# Design review of a nanobody against a SinR family protein

Target, a SinR family protein: MAVYSISYDLNKEGQNYKDLIAEIKSFNGYCKVMDSYWFVSSNNDAQIVYSKLAKHIDKNDRLLVMQTSSNRQGWLDKDVWEWLNKHEIKSVV

Starting nanobody, numbered sequentially along the chain: QLQLVESGGGLVQAGGSMRLSCAASRNIDDYLMGWHRQAPGKQRELVAKITDVGTNYADSVKGRFTISRDNTKNTVYLQMNSLKVEDTAVYYCAAEPLESFLDYWGQGTQVTVSS

Co-folded model of the target and the binder:
């Protein structure tokens, strides 16, 4: 089980945005970090995680999927840090 | 406000099947719908969830339970096959709007699996 960061930049709202959020919430675990930045947990690699999300964006949008590691620092709500600890993040450095 | 009403629970023998229904008071297209359960002395756990784009199941029920939805009836189902005594719990229907995290819960329905 790995944790991935999901970040995106969408140029239009509506159904594509709803479908993207529905896909994110369909992963094993999910955590909203910022308006367009989430964590998900999945047994799949980043290519598969990306391909599931990419169905819901168009060529003018941006989407990044990147595996997280324990080498991290931030200023976030306590709930986000608790979510990360629960999902057993491993260092990838 | 969204209201959820579960039905279909009861007593069933181990190895048997049961279908739960969750009727929503309004359209569920923009909701993550799910079933959770709470056995005596245990914490509430996710059983299955469904959106327009996918489903996900707890490992303990994979291959035995199937979540489905009928948007024309605003209803979510949980088909439970090959039931075990360990599946005994109160089953709750839950809804989470896609655009927020405010959860809605039904009152629960008891499922009892006898050996």
């Amino acid at each position: 089980m790995a944790v991935y960061s999901i970040s995106y930049d969408l140029n239009k709202e509506g159904q594509n945005y709803k479908d993207l959020i529905a896909e994110i919430k369909s992963f094993n675990g999910y955590c909203k970090v910022m308006d367009s930045y989430w964590f998900v947990s999945s047994n799949n690699d980043a290519q598969i995680v990306y391909s599931k999300l990419a169905k819901h964006i168009d060529k003018n949008d941006r989407l990044l999927v990147m595996q997280t590691s324990s080498n991290r620092q931030g200023w976030l709500d306590k709930d986000v840090w608790e979510w990360l600890n629960k999902h057993e993040i491993k260092s990838v450095v | 406000q969204l209201q959820l009403v579960e039905s279909g629970g009861g007593l069933v023998q181990a190895g048997g099947s049961m279908r739960l229904s969750c009727a929503a008071s309004r359209n569920i297209d923009d909701y993550l719908m799910g079933w959770h359960r709470q056995a005596p002395g245990k914490q509430r756990e996710l059983v299955a969830k469904i959106t327009d784009v996918g489903t996900n199941y707890a490992d303990s029920v994979k291959g035995r339970f199937t979540i489905s939805r009928d948007n024309t009836k605003n209803t979510v189902y949980l088909q439970m096959n090959s039931l075990k005594v360990e599946d005994t719990a109160v089953y709750y229907c839950a809804a989470e709007p896609l655009e927020s995290f405010l959860d809605y819960w039904g009152q629960g329905t008891q499922v009892t699996v006898s050996s």

All structures and outcomes here came from computational prediction, not from laboratory measurement.

## D103L

As long as D103L was included, the binder was predicted to outbind the starting design. Position 103, in CDR3, made no lasting contact with the target as either aspartate or leucine, so the contacts did not explain the gain. This mutant became the running best.

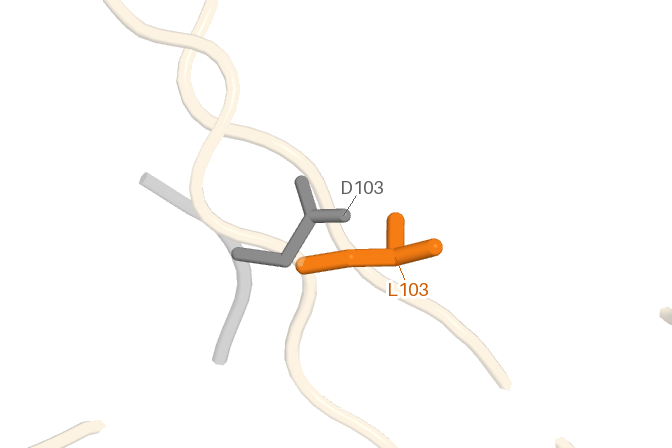
D103L, with the old side chain gray and the new one orange; target residues, blue in close-ups, were too distant to be drawn. The close-ups each come from a single predicted structure, whose polar contacts are dashed; the discussion ignores those that don't recur across predictions.

## L32Y, K49Y and E96Y

L32Y, K49Y and E96Y were flagged for a large predicted loss of affinity, and were dropped. Binder L32 in CDR1 had rested against target Y30, while K49 in CDR2 had hydrogen-bonded to the backbone of target K25 and F27. In CDR3, E96 had formed a salt bridge with target K25 and a hydrogen bond with Y30. The mutant could not be placed reliably on the target, possibly because tyrosines added bulk while removing well-matched charges.

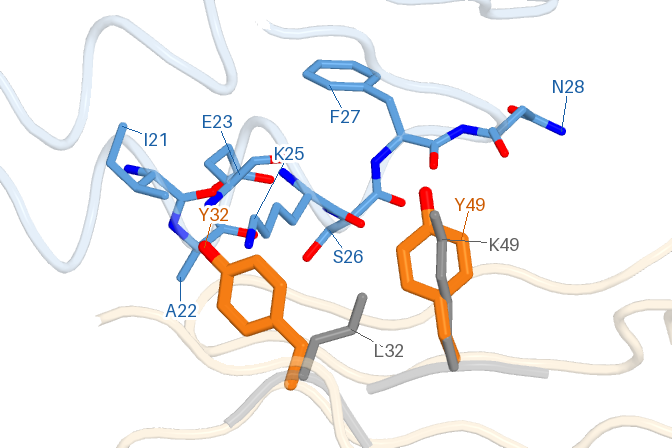
K49Y and L32Y, overlaid on the earlier pose near target A22, K25, S26 and F27.

## F101I

F101I: a worse binder, by prediction. Binder F101 in CDR3 had nestled among target K25, Y30, K32 and W38, where a flat ring could meet both aromatic side chains and the hydrocarbon stems of lysines. Isoleucine held none of these contacts, suggesting that hydrophobicity was not enough without the ring's reach and shape. F101 stayed.

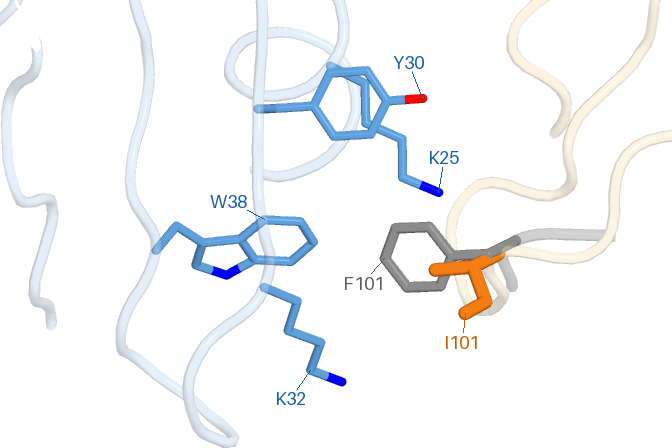
F101I beside target K25, Y30, K32 and W38.

## E96W, E99V and F101I

When E96W, E99V and F101I went into CDR3, predicted affinity fell sharply, and no dependable binding pose emerged. The mutant repeated the unfavorable isoleucine and also removed the carboxylate that had engaged target K25 and Y30. Binder E99 had only grazed target Y17, K18 and K25, making its replacement a less obvious suspect, although it was not isolated. All three were set aside.

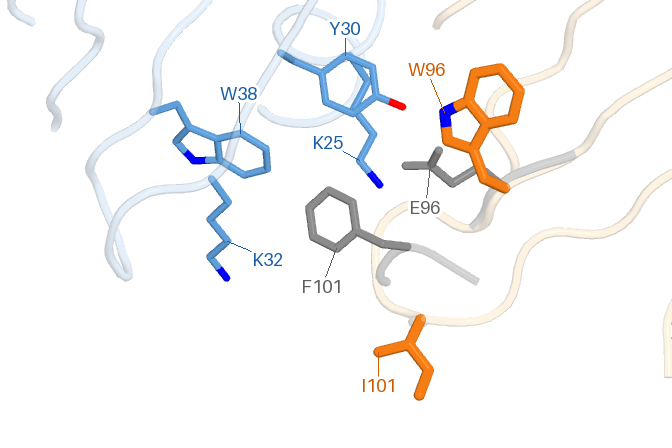
F101I and E96W, overlaid on the earlier pose near target K25, Y30, K32 and W38.

## G54A, S100G and L103D

According to the model, G54A, S100G and L103D likely diminished binding by a wide margin. Binder A54 in CDR2 only brushed target E23 and S26, and position 100 in CDR3 lost its backbone hydrogen bond to target K25. Elsewhere, binder L32 shifted from target Y30 to K25, binder T51 lost its hydrogen bond to target S26, and binder E99 settled against target Y17. These scattered changes suggested a shifted interface. L103D also undid the earlier favorable replacement, and the running best stood.

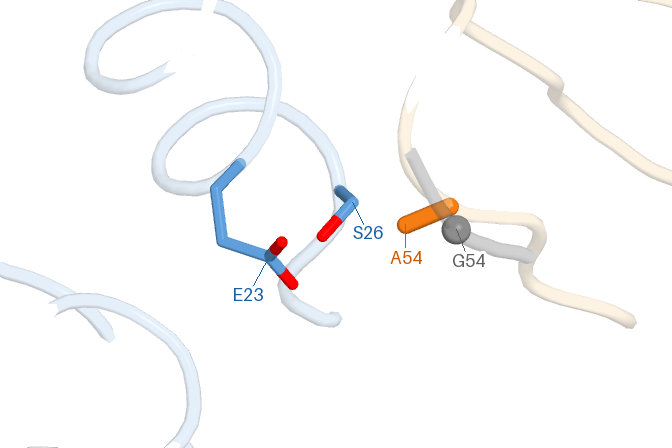
G54A beside target E23 and S26.

## D52K and L98D

Following D52K and L98D, the binder was expected to bind far more weakly, and its position on the target became uncertain. Binder D52 in CDR2 had sat near the like-charged target D19, so lysine looked chemically reasonable. However, binder L98 in CDR3 had leaned on target A22 while its backbone hydrogen-bonded to K25. Placing a charge against that nonpolar spot on the helix may have outweighed any benefit at 52. Neither replacement was kept.

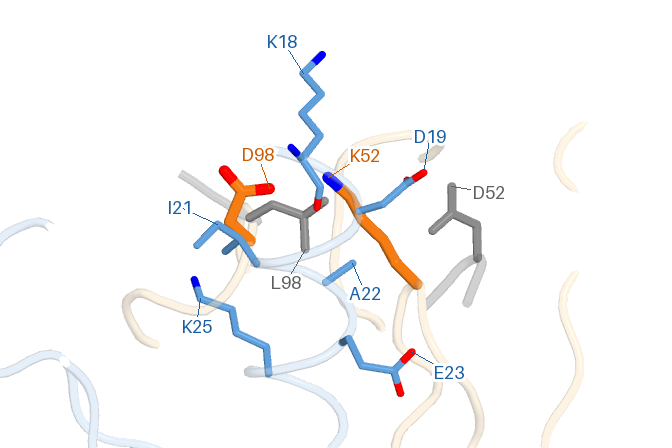
L98D and D52K, overlaid on the earlier pose near target K18, D19, A22 and K25.

## G54A, E99D and S100G

With G54A, E99D and S100G included, the binder was predicted to outbind the running best. Binder A54 lightly touched target E23 and S26, the shorter D99 had no persistent partner, and G100 preserved the backbone hydrogen bond to target K25. Binder D52 no longer sat close to target D19, which may have eased repulsion, while binder N56 stopped resting on target N28.

The earlier mutant carrying G54A and S100G had also lost that like-charge pairing, so this relief could not be the whole explanation. The two mutants differed only at 99 and 103, showing how much the surrounding CDR3 sequence mattered. All three replacements joined D103L in the running best.

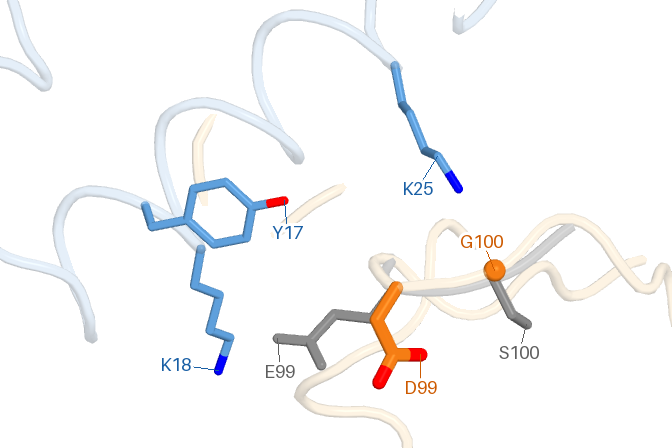
S100G and E99D beside target Y17, K18 and K25.

## F101Y

F101Y drew a flag for a predicted loss of affinity. Where binder F101 had touched target K25, Y30, K32 and W38, tyrosine retained only K32. The added hydroxyl may have lacked room or a polar partner, displacing the ring. Together with F101I, this pointed to a site that preferred a side chain both flat and nonpolar. Phenylalanine was retained.

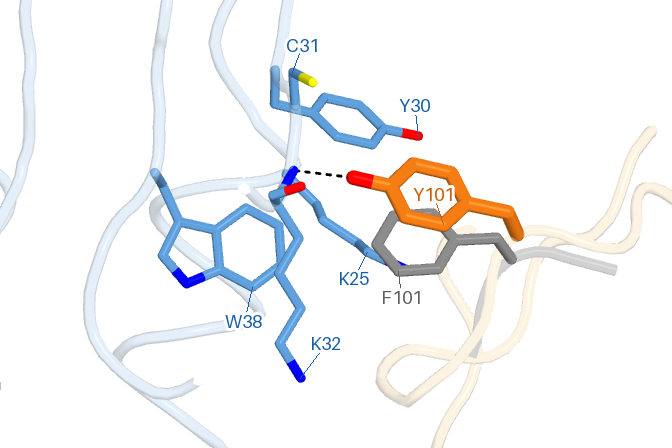
F101Y beside target K25, Y30, K32 and W38.

## D30E, A54H and P97D

D30E, A54H and P97D: a much worse binder in the prediction, with no trustworthy pose. Binder D30 in CDR1 had formed a salt bridge with target K18, and A54 had skimmed target E23 and S26. The backbone of P97 in CDR3 had hydrogen-bonded to target K25. Since glutamate preserved the charge at 30, added bulk at 54 or lost rigidity at 97 seemed likelier causes. The set was discarded.

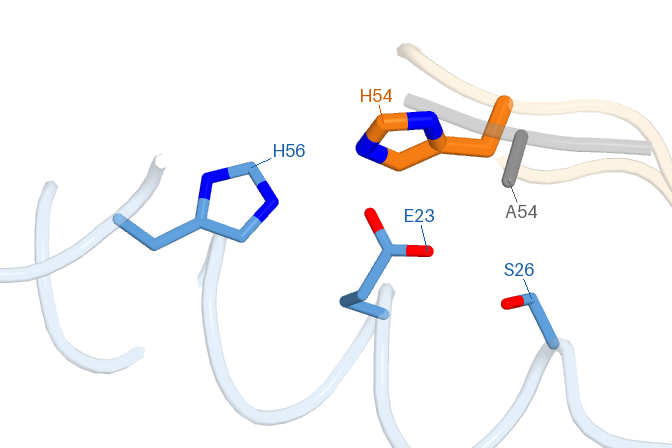
A54H beside target E23, S26 and H56.

## D52N and L102R

When D52N and L102R were put into the binder, computed affinity rose. Neither position 52 in CDR2 nor 102 in CDR3 held a stable target contact before or after. Packing against target K18 passed from binder L98 to binder D30, which did not clearly explain the gain. A less negative binder may have suited the acidic target residues D19 and E23, but neither replacement was tested alone. Both entered the running best.

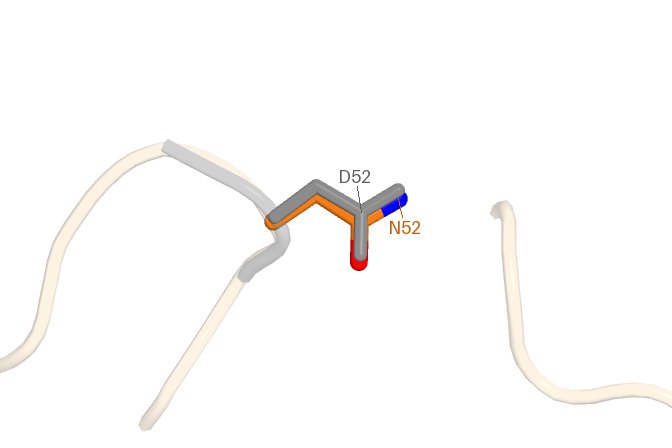
D52N, with no target residue near enough to be drawn.

## L32W and L98Y

From what the model said, L32W and L98Y likely weakened binding. Binder W32 exchanged leucine's packing against target Y30 for a hydrogen bond to it, and pressed on target K25. Binder Y98 kept the contacts with target A22 and K25 and reached K18, against which binder D30 no longer packed. Binder T51 also gained packing against target S26. The new contacts apparently did not repay those displaced, and both leucines stayed.

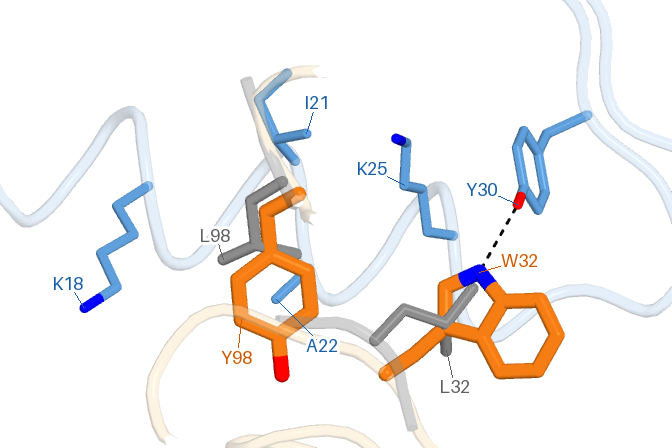
L98Y and L32W beside target K18, A22, K25 and Y30.

## L32W and E96W

Following L32W and E96W, modelled binding was far weaker, and no reliable complex formed. Binder L32 and E96 had both lain against target Y30, so a pair of tryptophans probably crowded the same patch. Tryptophan also could not replace the salt bridge from E96 to target K25. The running best was unchanged.

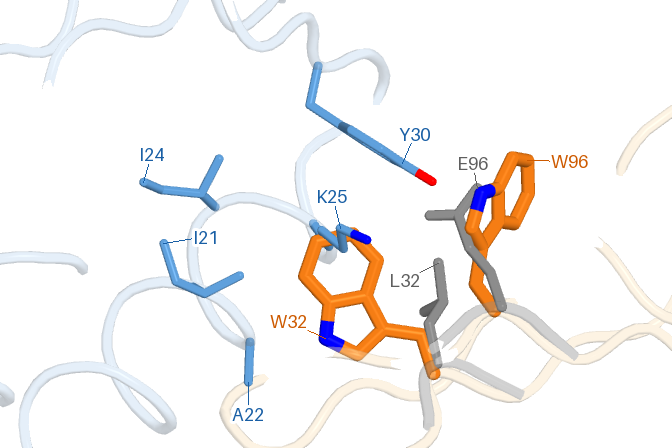
E96W and L32W, overlaid on the earlier pose near target I21, K25 and Y30.

## L32W, N56T and P97G

As long as it carried L32W, N56T and P97G, the binder was predicted to fall far short of the running best, and its pose was unresolved. Besides enlarging the side chain facing target Y30, the mutant shortened binder N56 in CDR2, which had hydrogen-bonded to the backbone of target S26. Glycine at 97 may also have loosened the CDR3 backbone around target K25. These effects could not be separated, and nothing was carried forward.

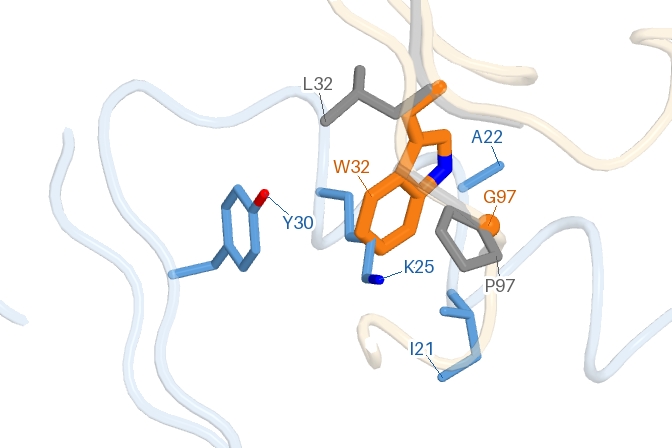
L32W and P97G, overlaid on the earlier pose near target I21, A22, K25 and Y30.

## K49Y, V53Y and P97Y

The flag on K49Y, V53Y and P97Y was a steep predicted affinity loss, with no convincing placement on the target. Binder V53 in CDR2 had fitted against target D19, A22, E23 and H56. Binder K49 had hydrogen-bonded to the target backbone, and the backbone of P97 to target K25. Bulky rings plausibly overfilled this close-fitting surface or reshaped CDR3, and the mutant was rejected.

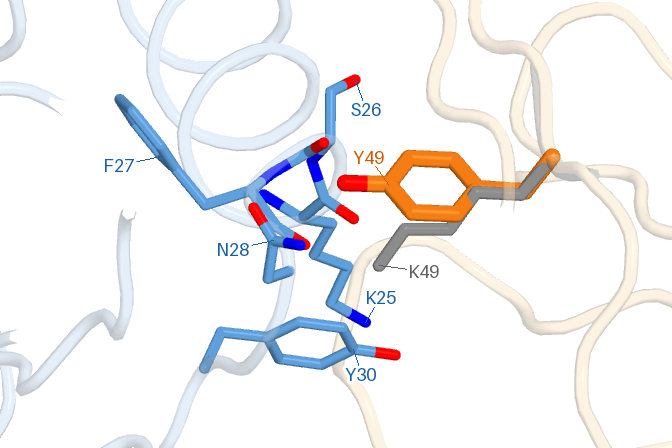
K49Y, overlaid on the earlier pose near target K25, S26, F27 and N28.

## A54F

A54F: a far worse binder, as computed. Alanine had made only glancing contact with target E23 and S26, whereas phenylalanine lay against A22, K25 and S26. Meanwhile, binder T51 lost its hydrogen bond to target S26, binder F101 lost contact with target K25, and binder L32 moved from target Y30 to K25. The ring seemed to win its contacts by disturbing established ones, so A54 stayed.

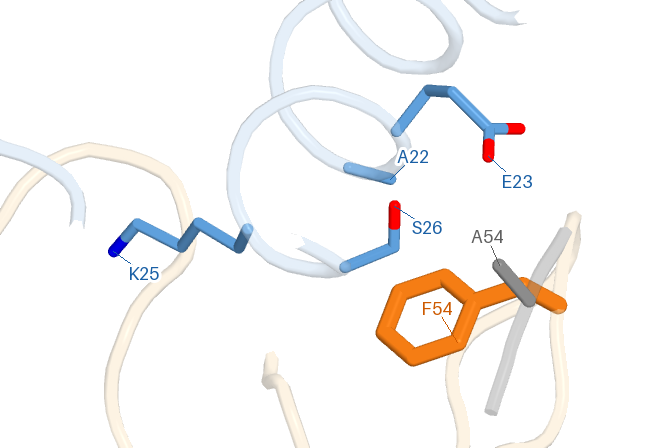
A54F beside target A22, E23, K25 and S26.

## A54G, G100S and L103D

When A54G, G100S and L103D restored the starting residues at those positions, predicted affinity fell. Binder G54 still grazed target S26 but no longer E23, S100 kept the backbone hydrogen bond to target K25, and position 103 still had no steady partner. Such small differences did not explain the loss, although it agreed with the earlier benefit of D103L alone. The reversions were not adopted.

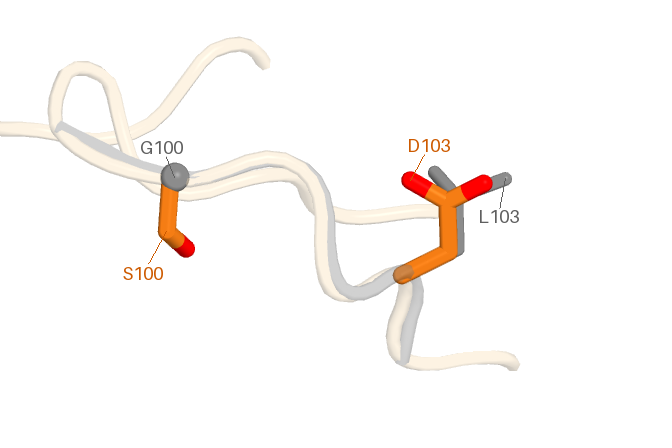
G100S and L103D, with no target residue near enough to be drawn.

## D52N, G54A, E99D, S100G, L102R and D103L together

The best design overall carried these six replacements. It was predicted to bind far better than the starting nanobody, and its interface was modelled with confidence.

Final sequence: QLQLVESGGGLVQAGGSMRLSCAASRNIDDYLMGWHRQAPGKQRELVAKITNVATNYADSVKGRFTISRDNTKNTVYLQMNSLKVEDTAVYYCAAEPLDGFRLYWGQGTQVTVSS

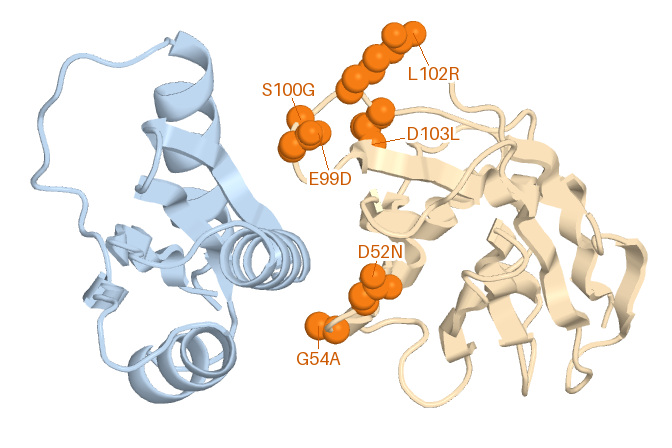
The whole final complex, with the target pale blue, the binder pale orange and side chains that differ from the start as orange spheres.

## What the predictions favored against this target

The predictions favored a binder organized around target K25 and Y30. Binder E96 supplied a carboxylate for both, while the backbones of P97, L98 and G100 hydrogen-bonded to the lysine. Binder F101 laid a nonpolar ring against target K25, Y30, K32 and W38, and neither isoleucine nor tyrosine matched it. Moderately sized hydrophobic side chains, binder L32 and L98, covered target Y30 and A22 respectively.

Around that center, the favored design kept an acid at binder 30 for target K18. Binder K49, T51 and N56 provided hydrogen bonds to the target stretch from K25 to F27, and a compact V53 fitted against the helical surface. Position 54 was best kept small.

The predictions disfavored a bulky ring at 54 and every mutant that replaced binder K49, E96 or P97, or put an aromatic residue at 32. Those last four positions were only changed in combinations, so their individual importance remained an inference. The predicted gains came from leaving the central side chains intact and changing positions whose side chains had little direct target contact, with D103L the only replacement shown to help on its own.